Side-chain variants of an antibody Fv against a Levilactobacillus ASCH domain protein

The starting design is an antibody Fv that sits with both chains against an ASCH domain-containing protein from Levilactobacillus.

Target: MTTTQMKLAADQFDLMAAGTKTIEIRLHDPKRQAIQVGDTIRFVNLANASQVLDKPVRGYRLFPTFAALYQAYSPVSVGSQPTDSVAQMVQATYTIYTPEQERRWGVMAIEV

Starting design: VH: QITLKESGPTLVKPTQTLTLTCTVSGFSLTSFDVHWIRQPPGKALEWLGVIYKEGSKDYNAAFMSRLTITKDNSKNQVVLTMNNMDPVDTATYYCARFSLAYDGFDYWGQGTLVTVSS VL: DIQMTQSPSSLSASVGDRVTITCKASQDISTELAWYQQKPGKAPKLLIYDALTRYTGVPDRFSGSGYGTDFTFTISSLQPEDIATYFCQQIDLNPYTFGQGTKLEIK

The two are predicted to dock like this:
Amino acid sequence: MTTTQMKLAADQFDLMAAGTKTIEIRLHDPKRQAIQVGDTIRFVNLANASQVLDKPVRGYRLFPTFAALYQAYSPVSVGSQPTDSVAQMVQATYTIYTPEQERRWGVMAIEV
Amino acid sequence: QITLKESGPTLVKPTQTLTLTCTVSGFSLTSFDVHWIRQPPGKALEWLGVIYKEGSKDYNAAFMSRLTITKDNSKNQVVLTMNNMDPVDTATYYCARFSLAYDGFDYWGQGTLVTVSS
Amino acid sequence: DIQMTQSPSSLSASVGDRVTITCKASQDISTELAWYQQKPGKAPKLLIYDALTRYTGVPDRFSGSGYGTDFTFTISSLQPEDIATYFCQQIDLNPYTFGQGTKLEIK
Repeated sequence: MTTTQMKLAADQFDLMAAGTKTIEIRLHDPKRQAIQVGDTIRFVNLANASQVLDKPVRGYRLFPTFAALYQAYSPVSVGSQPTDSVAQMVQATYTIYTPEQERRWGVMAIEV
Repeated sequence: QITLKESGPTLVKPTQTLTLTCTVSGFSLTSFDVHWIRQPPGKALEWLGVIYKEGSKDYNAAFMSRLTITKDNSKNQVVLTMNNMDPVDTATYYCARFSLAYDGFDYWGQGTLVTVSS
Repeated sequence: DIQMTQSPSSLSASVGDRVTITCKASQDISTELAWYQQKPGKAPKLLIYDALTRYTGVPDRFSGSGYGTDFTFTISSLQPEDIATYFCQQIDLNPYTFGQGTKLEIK
């Protein structure tokens, strides 16, 4: 059982603190590959590092693409608006990650 | 193509106010935080501050009393204002994009050298 | 503020040599450390994030390791194009602070 630190944008931190966001999405890169069920993730508010939120890893799912991940979860659970389509969420995600990174690492849904 | 470019005066006199503009392209200021970082000649990089995607700000306490960062999302511009410049503030000033995906600055501007001398 | 102490401050090595640079944080920063390459007159380039993961497009000869306070950056086989200054940065707490840099030269 270990603690992994990860940063969240302020709006996503607030949604997770409120309990409406229960799924965090990342590339399945080496840091995320080390995460196991029962580990603790310490989420740090990027805009205020004194705000932290410890969440147990309840489970995770791996997907080959962000599109597949967004099809598996409600928009609200991943921190999106209820009316956001899969296409809108994927397009927004590609402003952060590239399709090449998606192909290289795959995508991880961390259930907290 | 993601780019950041710093523009503004290259020579400032002591006590004057410095204003630098970072113009970004290839990404939205509503999606990414932009930071200002400077490098005095031959010395380490110094983090100055950030304006977050939602508009809030955080400043290095060492510069906080004379530093302001603002942005205009529609113009793709982030503006650094630093009051009461001194010769020790001579440095190359960079704007850089922070990536939550990498916990790091994945894109930097080319930098602009600002010389403060009488 | 979290202080980052980097060593050595300069290093001269031959092509093909293994180069090791260390960075020490004044407090535990977990894996919240990045390594950058800066060539003269240019902006820094991200090489390693999360202490150990290569950024996109970074050659395999570059690697990072460490956790907590002690971090290591390695070039497994030095190439002529690796002439640069290398530095670490902690991104655990504002103000994000940098190591003073290691100037790497080829002899």

Binder residues carry H: (heavy) or L: (light) and are numbered sequentially along each chain; target residues have no prefix. All structures and effects on binding here are computed, not measured.

In CDR-H3, H:L100 rests against K7, A9 and L46, H:F98 against L46, and H:A101 against Y97. H:Y52 covers L46 and A47, H:F32 meets helical T95 and I96, and H:K53 pairs with D11. L:E32 forms salt bridges with K7 and K31, and L:D50 with K31 and R32. This design is the first lead.

If H:A101V/L:D50W is engineered into this binder, the target is predicted to find it a looser partner. The variant cannot be placed reliably. Tryptophan gives up the charge that pairs with K31 and R32, and valine may crowd Y97, so either could be responsible.

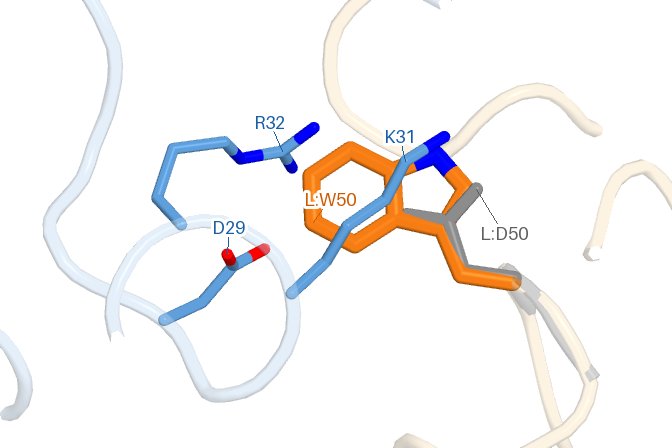
L:D50W overlaid on the lead's pose near D29, K31 and R32, with the old side chain gray, the new one orange and target residues blue. These views use one predicted model apiece and draw its polar contacts as dashes; the text counts only contacts that most of the models share.

Once H:D33F/L:Y49R is introduced, the binder is expected to bind more loosely. The original residues only graze L46 and D29, respectively. Arginine might seem to suit acidic D29, but no dependable structure emerges, and the contacts leave the loss unexplained.

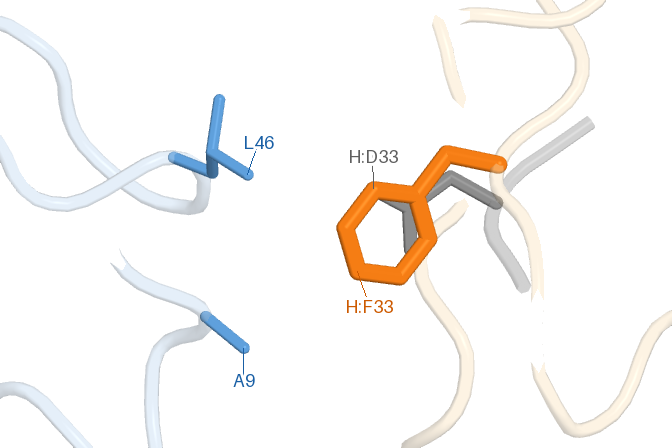
H:D33F beside A9 and L46.

Predicted binding, given H:D33N/L:I91W, drops. L:I91 hydrogen-bonds to K7 through its backbone, which a bulky tryptophan could displace. The new geometry is uncertain, however, and neutralizing H:D33 near L46 may also matter.

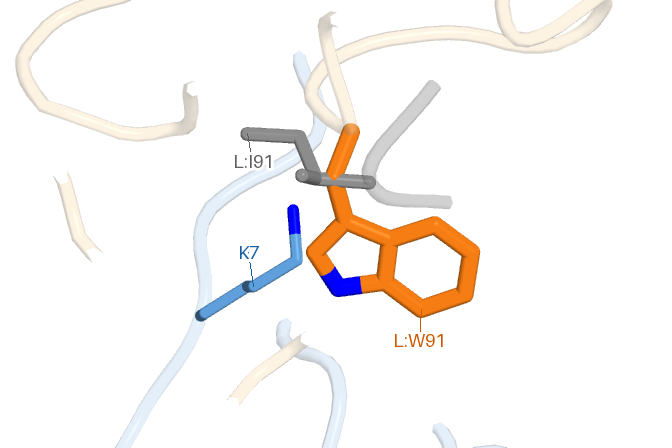
L:I91W beside K7.

If the binder carries H:D33V/L:E32T, it is modelled as a looser partner. Its placement is unresolved, but short, neutral threonine cannot reproduce the salt bridges to K7 and K31. That is a plausible cost, though inseparable from the valine near L46.

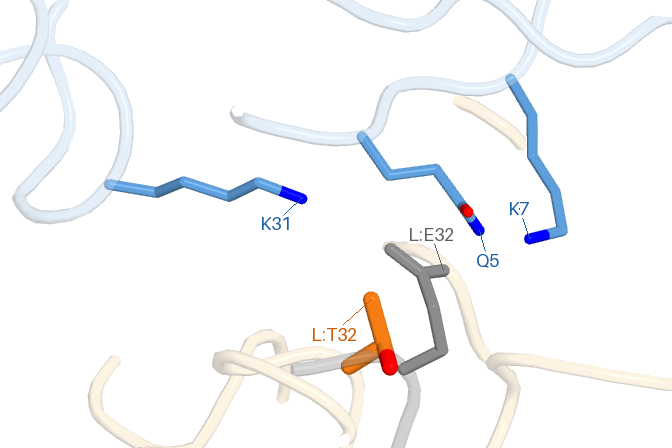
L:E32T with Q5, K7 and K31.

Once L:Y49R/L:I91N is made, the binder is predicted to hold the target more loosely. The mutations alter a light touch on D29 and the residue whose backbone binds K7. With no trustworthy pose, the cause stays open.

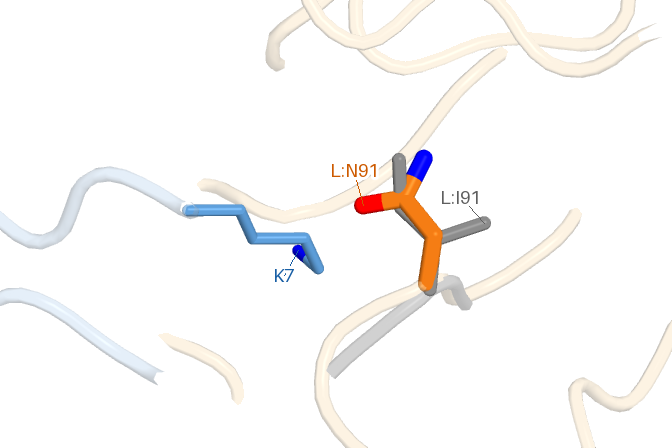
L:I91N near K7, overlaid on the lead's pose.

Computed binding, given H:F98Y/H:D103K, drops. The new contacts are unclear. H:D103 lies at the edge of K7 and K31, so a lysine there may be repelled, while tyrosine adds a polar hydroxyl to a ring resting on nonpolar L46.

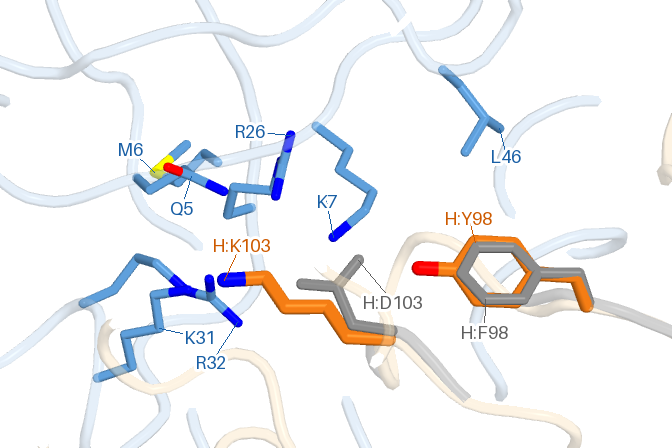
H:F98Y/H:D103K overlaid on the lead's pose near K7, K31 and L46.

If L:D50G/L:T56R is built in, the expected result is a looser partner. The variant finds no settled orientation. Glycine removes the carboxylate serving K31 and R32, and arginine adds bulk and charge where threonine brushes Q101; either may hurt.

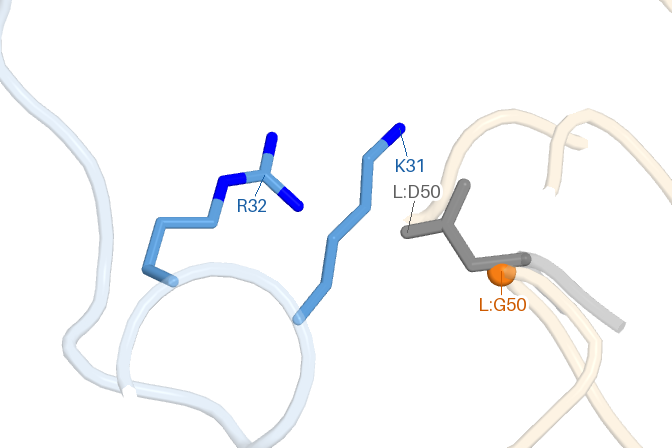
L:D50G beside K31 and R32.

Once H:L100I/L:D92N is introduced, the binder is predicted to bind more tightly. Isoleucine keeps K7 and L46 and trades A9 for the strand residue L8, perhaps because branching nearer the backbone fits better. L:N92 loses the hydrogen bond to Q5, while L:E32 gains one and releases its salt bridge to K31. Neither mutation is tested alone, and both pass into the current lead.

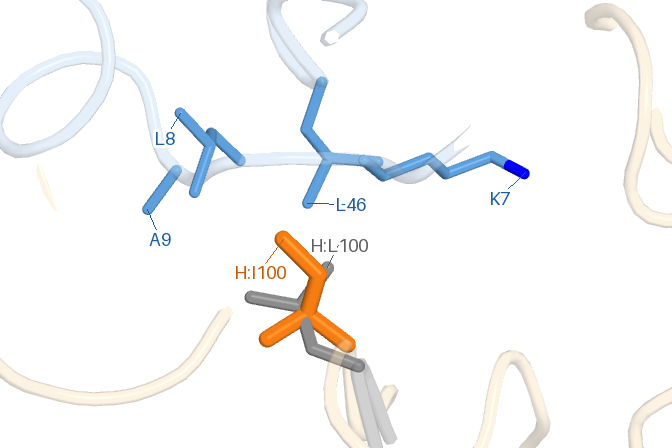
H:L100I among K7, L8, A9 and L46.

Modelled binding, given H:R97Y/H:Y102D/L:R54A, drops sharply. In the current lead, H:R97 hydrogen-bonds to the T95 backbone, and H:Y102 lies against Y97 and bonds to Q101. The variant's structure is uncertain, but disturbing these probably outweighs any relief from removing the charge of L:R54 near R104.

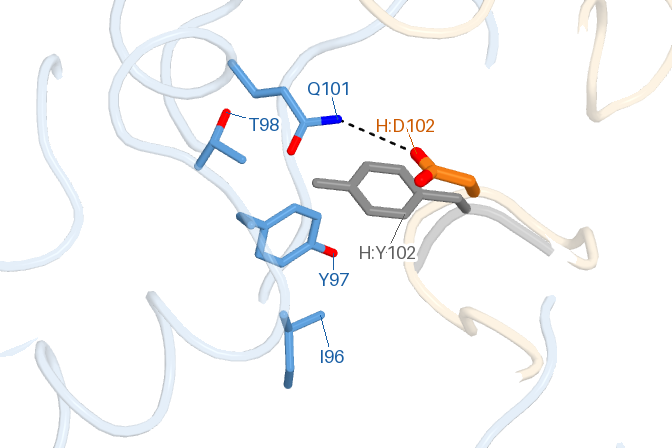
H:Y102D with I96, Y97, T98 and Q101.

If H:I100L/L:Y49I is engineered in, the target is predicted to find a far looser partner. No reliable complex results. Isoleucine cannot make the hydrogen bond that L:Y49 now offers D29. Since the starting design accommodates H:L100, suspicion falls on the lost tyrosine, although the reversion may contribute.

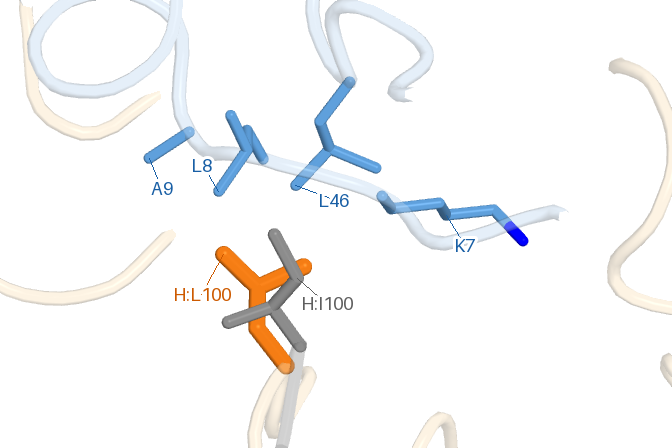
H:I100L overlaid on the lead's pose among K7, L8, A9 and L46.

Once H:S31T/L:T31S is made, the binder is expected to bind more tightly. H:T31 brushes T95 and I96, where serine has no consistent contact, and L:S31 skims K31 just as threonine does. Such faint contacts hardly explain the gain. Both mutations join the current lead.

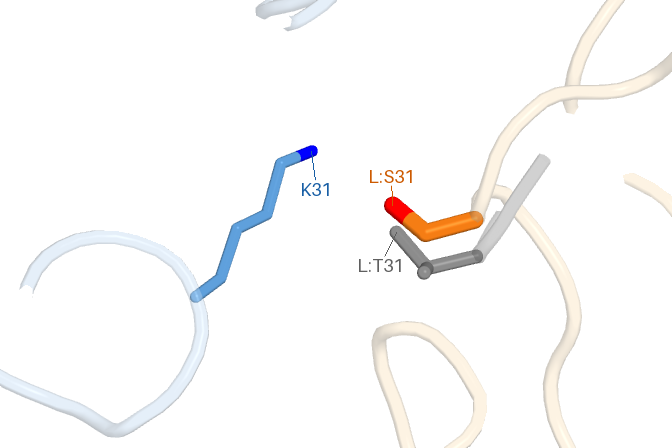
L:T31S beside K31.

Predicted binding, given H:F32Y/L:L52T, falls steeply. H:F32 leans on I96 and L:L52 on P30. Both replacements bring hydroxyls to nonpolar contacts, a likely penalty, although their actual positions cannot be established.

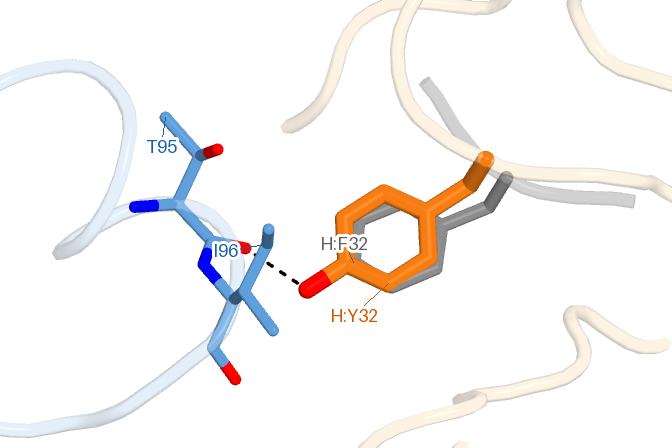
H:F32Y beside T95 and I96.

If the binder carries H:Y52W/L:R54D/L:Y96M, it is modelled as a tighter partner. Tryptophan still covers L46 and A47, without tyrosine's hydrogen bond to the L46 backbone. L:R54D removes a positive charge near R104, and the new residue's backbone bonds to Q101. L:M96 gives up marginal contacts with K7 and L46. Elsewhere, H:I100 reaches A9, L:T53 meets W105, and the L:G57 backbone bonds to E100. Reduced repulsion may let CDR-L2 settle against these helical residues, but the three mutations are not separated. All enter the current lead.

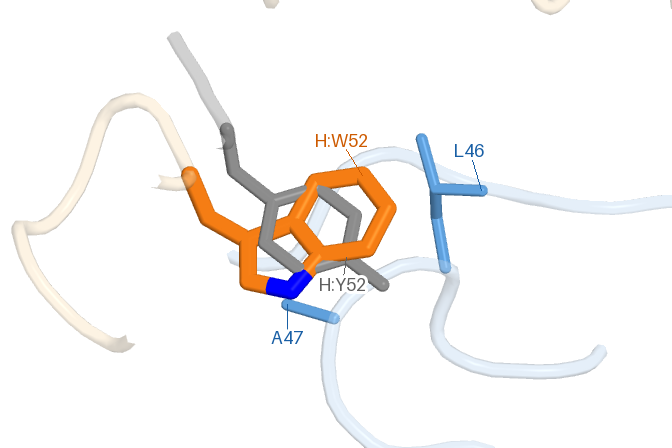
H:Y52W beside L46 and A47.

Once H:D103M/L:S31N is introduced, the binder is predicted to bind far more loosely. In the current lead H:D103 forms a salt bridge with K7, which methionine merely lies against. The H:R97 bond to T95, the L:T56 bond to T98 and the L:T53 contact with W105 also disappear. New hydrogen bonds, including L:N31 to K31 and H:Y102 to Q101, do not compensate, suggesting that pairing the charge of K7 matters more.

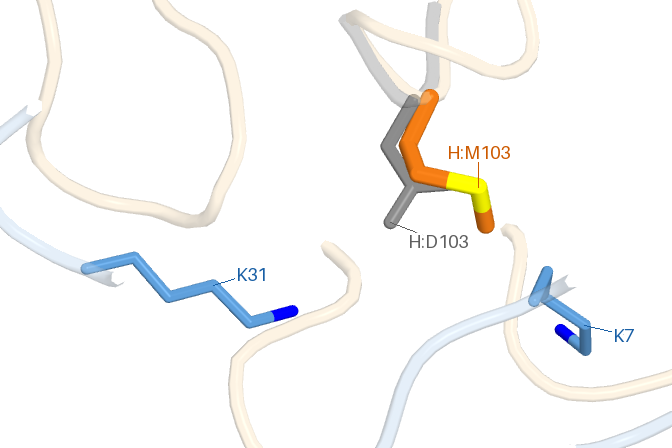
H:D103M with K7 and K31.

Computed binding, given H:D33Y/H:R97N/L:D50N, drops heavily. The pose is indeterminate. L:N50 keeps aspartate's shape without its charge for K31 and R32, H:N97 is probably too short to reach the T95 backbone, and H:Y33 adds bulk near L46.

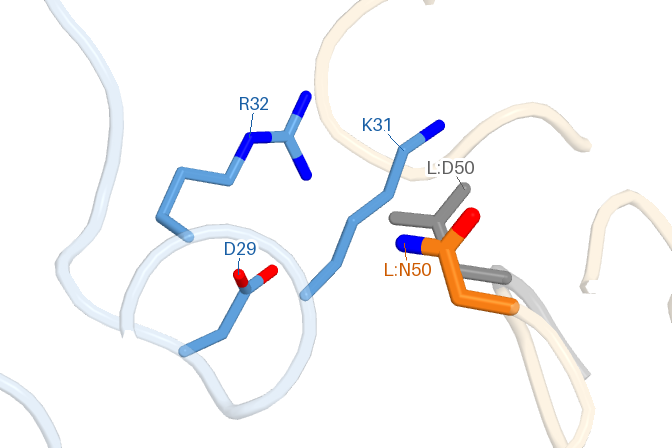
L:D50N with D29, K31 and R32.

If L:T53D/L:D54E is built in, the expected result is a much looser partner. L:T53 nestles against P30 and W105, where a carboxylate may be costly to bury. Lengthening L:D54 could also disturb its backbone bond to Q101, but there is no firm structure to confirm either idea.

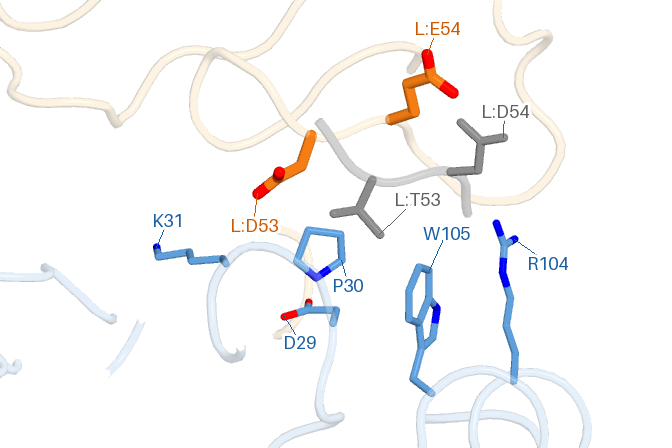
L:T53D/L:D54E near D29, P30, R104 and W105.

Once H:F98I/H:A101R is made, the binder is predicted to hold the target far more loosely. The variant cannot be positioned with confidence. It removes an aromatic ring from L46 and puts a long, charged side chain where a methyl meets Y97, possibly spoiling both fits.

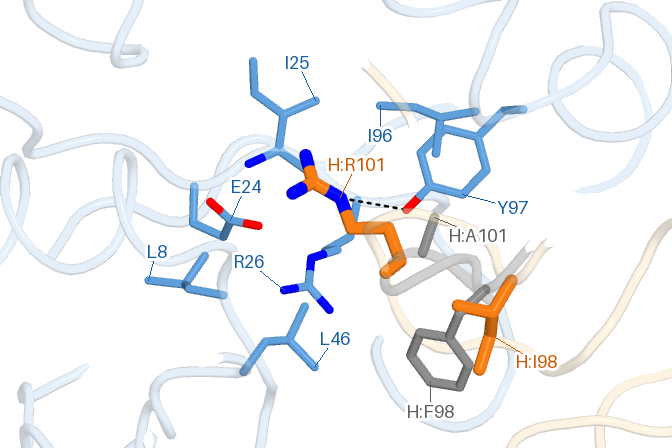
H:F98I/H:A101R near R26, L46, I96 and Y97.

Modelled binding, given L:Y49I/L:T53L/L:T56Q, drops sharply. In the current lead, L:Y49 bonds to D29, L:T53 touches P30 and W105, and L:T56 bonds to T98 and E100. The new arrangement is unknown, but losing all three hydroxyls and enlarging both threonines plausibly disrupts this patch.

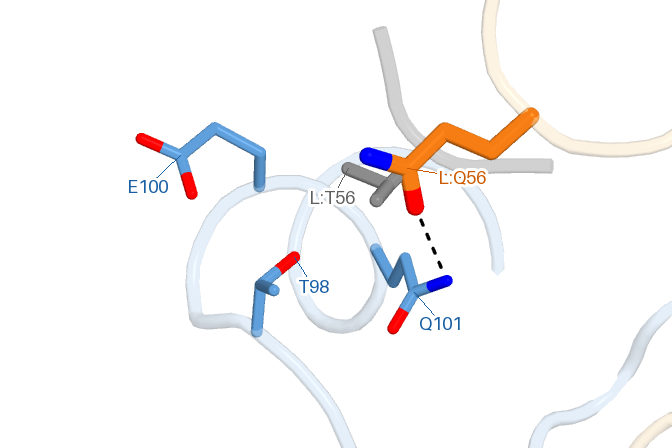
L:T56Q with T98, E100 and Q101.

The best design overall combines H:S31T/H:Y52W/H:L100I with L:T31S/L:R54D/L:D92N/L:Y96M. It is predicted to bind far better than the starting design, and its interface is modelled with confidence.

Final design: VH: QITLKESGPTLVKPTQTLTLTCTVSGFSLTTFDVHWIRQPPGKALEWLGVIWKEGSKDYNAAFMSRLTITKDNSKNQVVLTMNNMDPVDTATYYCARFSIAYDGFDYWGQGTLVTVSS VL: DIQMTQSPSSLSASVGDRVTITCKASQDISSELAWYQQKPGKAPKLLIYDALTDYTGVPDRFSGSGYGTDFTFTISSLQPEDIATYFCQQINLNPMTFGQGTKLEIK

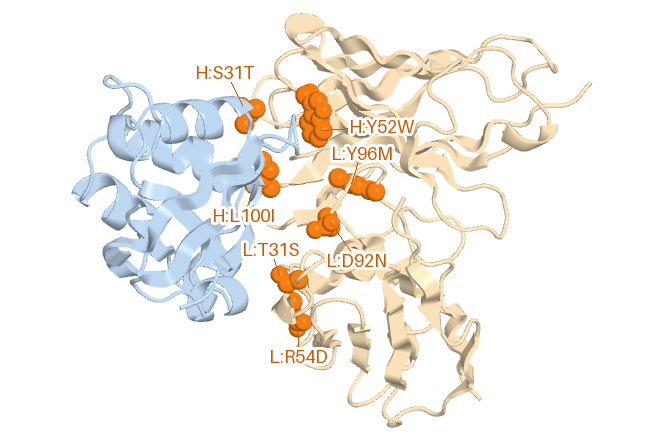
The whole final complex, with the target pale blue, the binder pale orange and side chains that differ from the start as orange spheres.

The predictions favor acidic side chains facing the target's basic patch: H:D103 and L:E32 at K7, and L:D50 at K31 and R32, despite nearby D29. H:K53 with D11 and L:D60 with R104 complete the charge pairing. Around L46 they favor nonpolar bulk, with aromatic H:W52 and H:F98 beside branched H:I100. The stretch from T95 to Y97 takes rings at H:F32 and H:Y102, a small H:A101, and the long hydrogen-bond donor H:R97. On the light chain, the preferred set includes L:Y49 for D29, compact L:T53 and L:T56, aspartate at L:54, and backbone bonds from L:G57 to E100 and L:I91 to K7.

The predictions disfavor variants that neutralize or reverse the acids at the basic patch, add polarity against P30, L46 or I96, enlarge H:A101, or replace H:D33, H:R97, L:Y49 or L:I91. Every variant combines mutations, so each single-position preference remains an inference.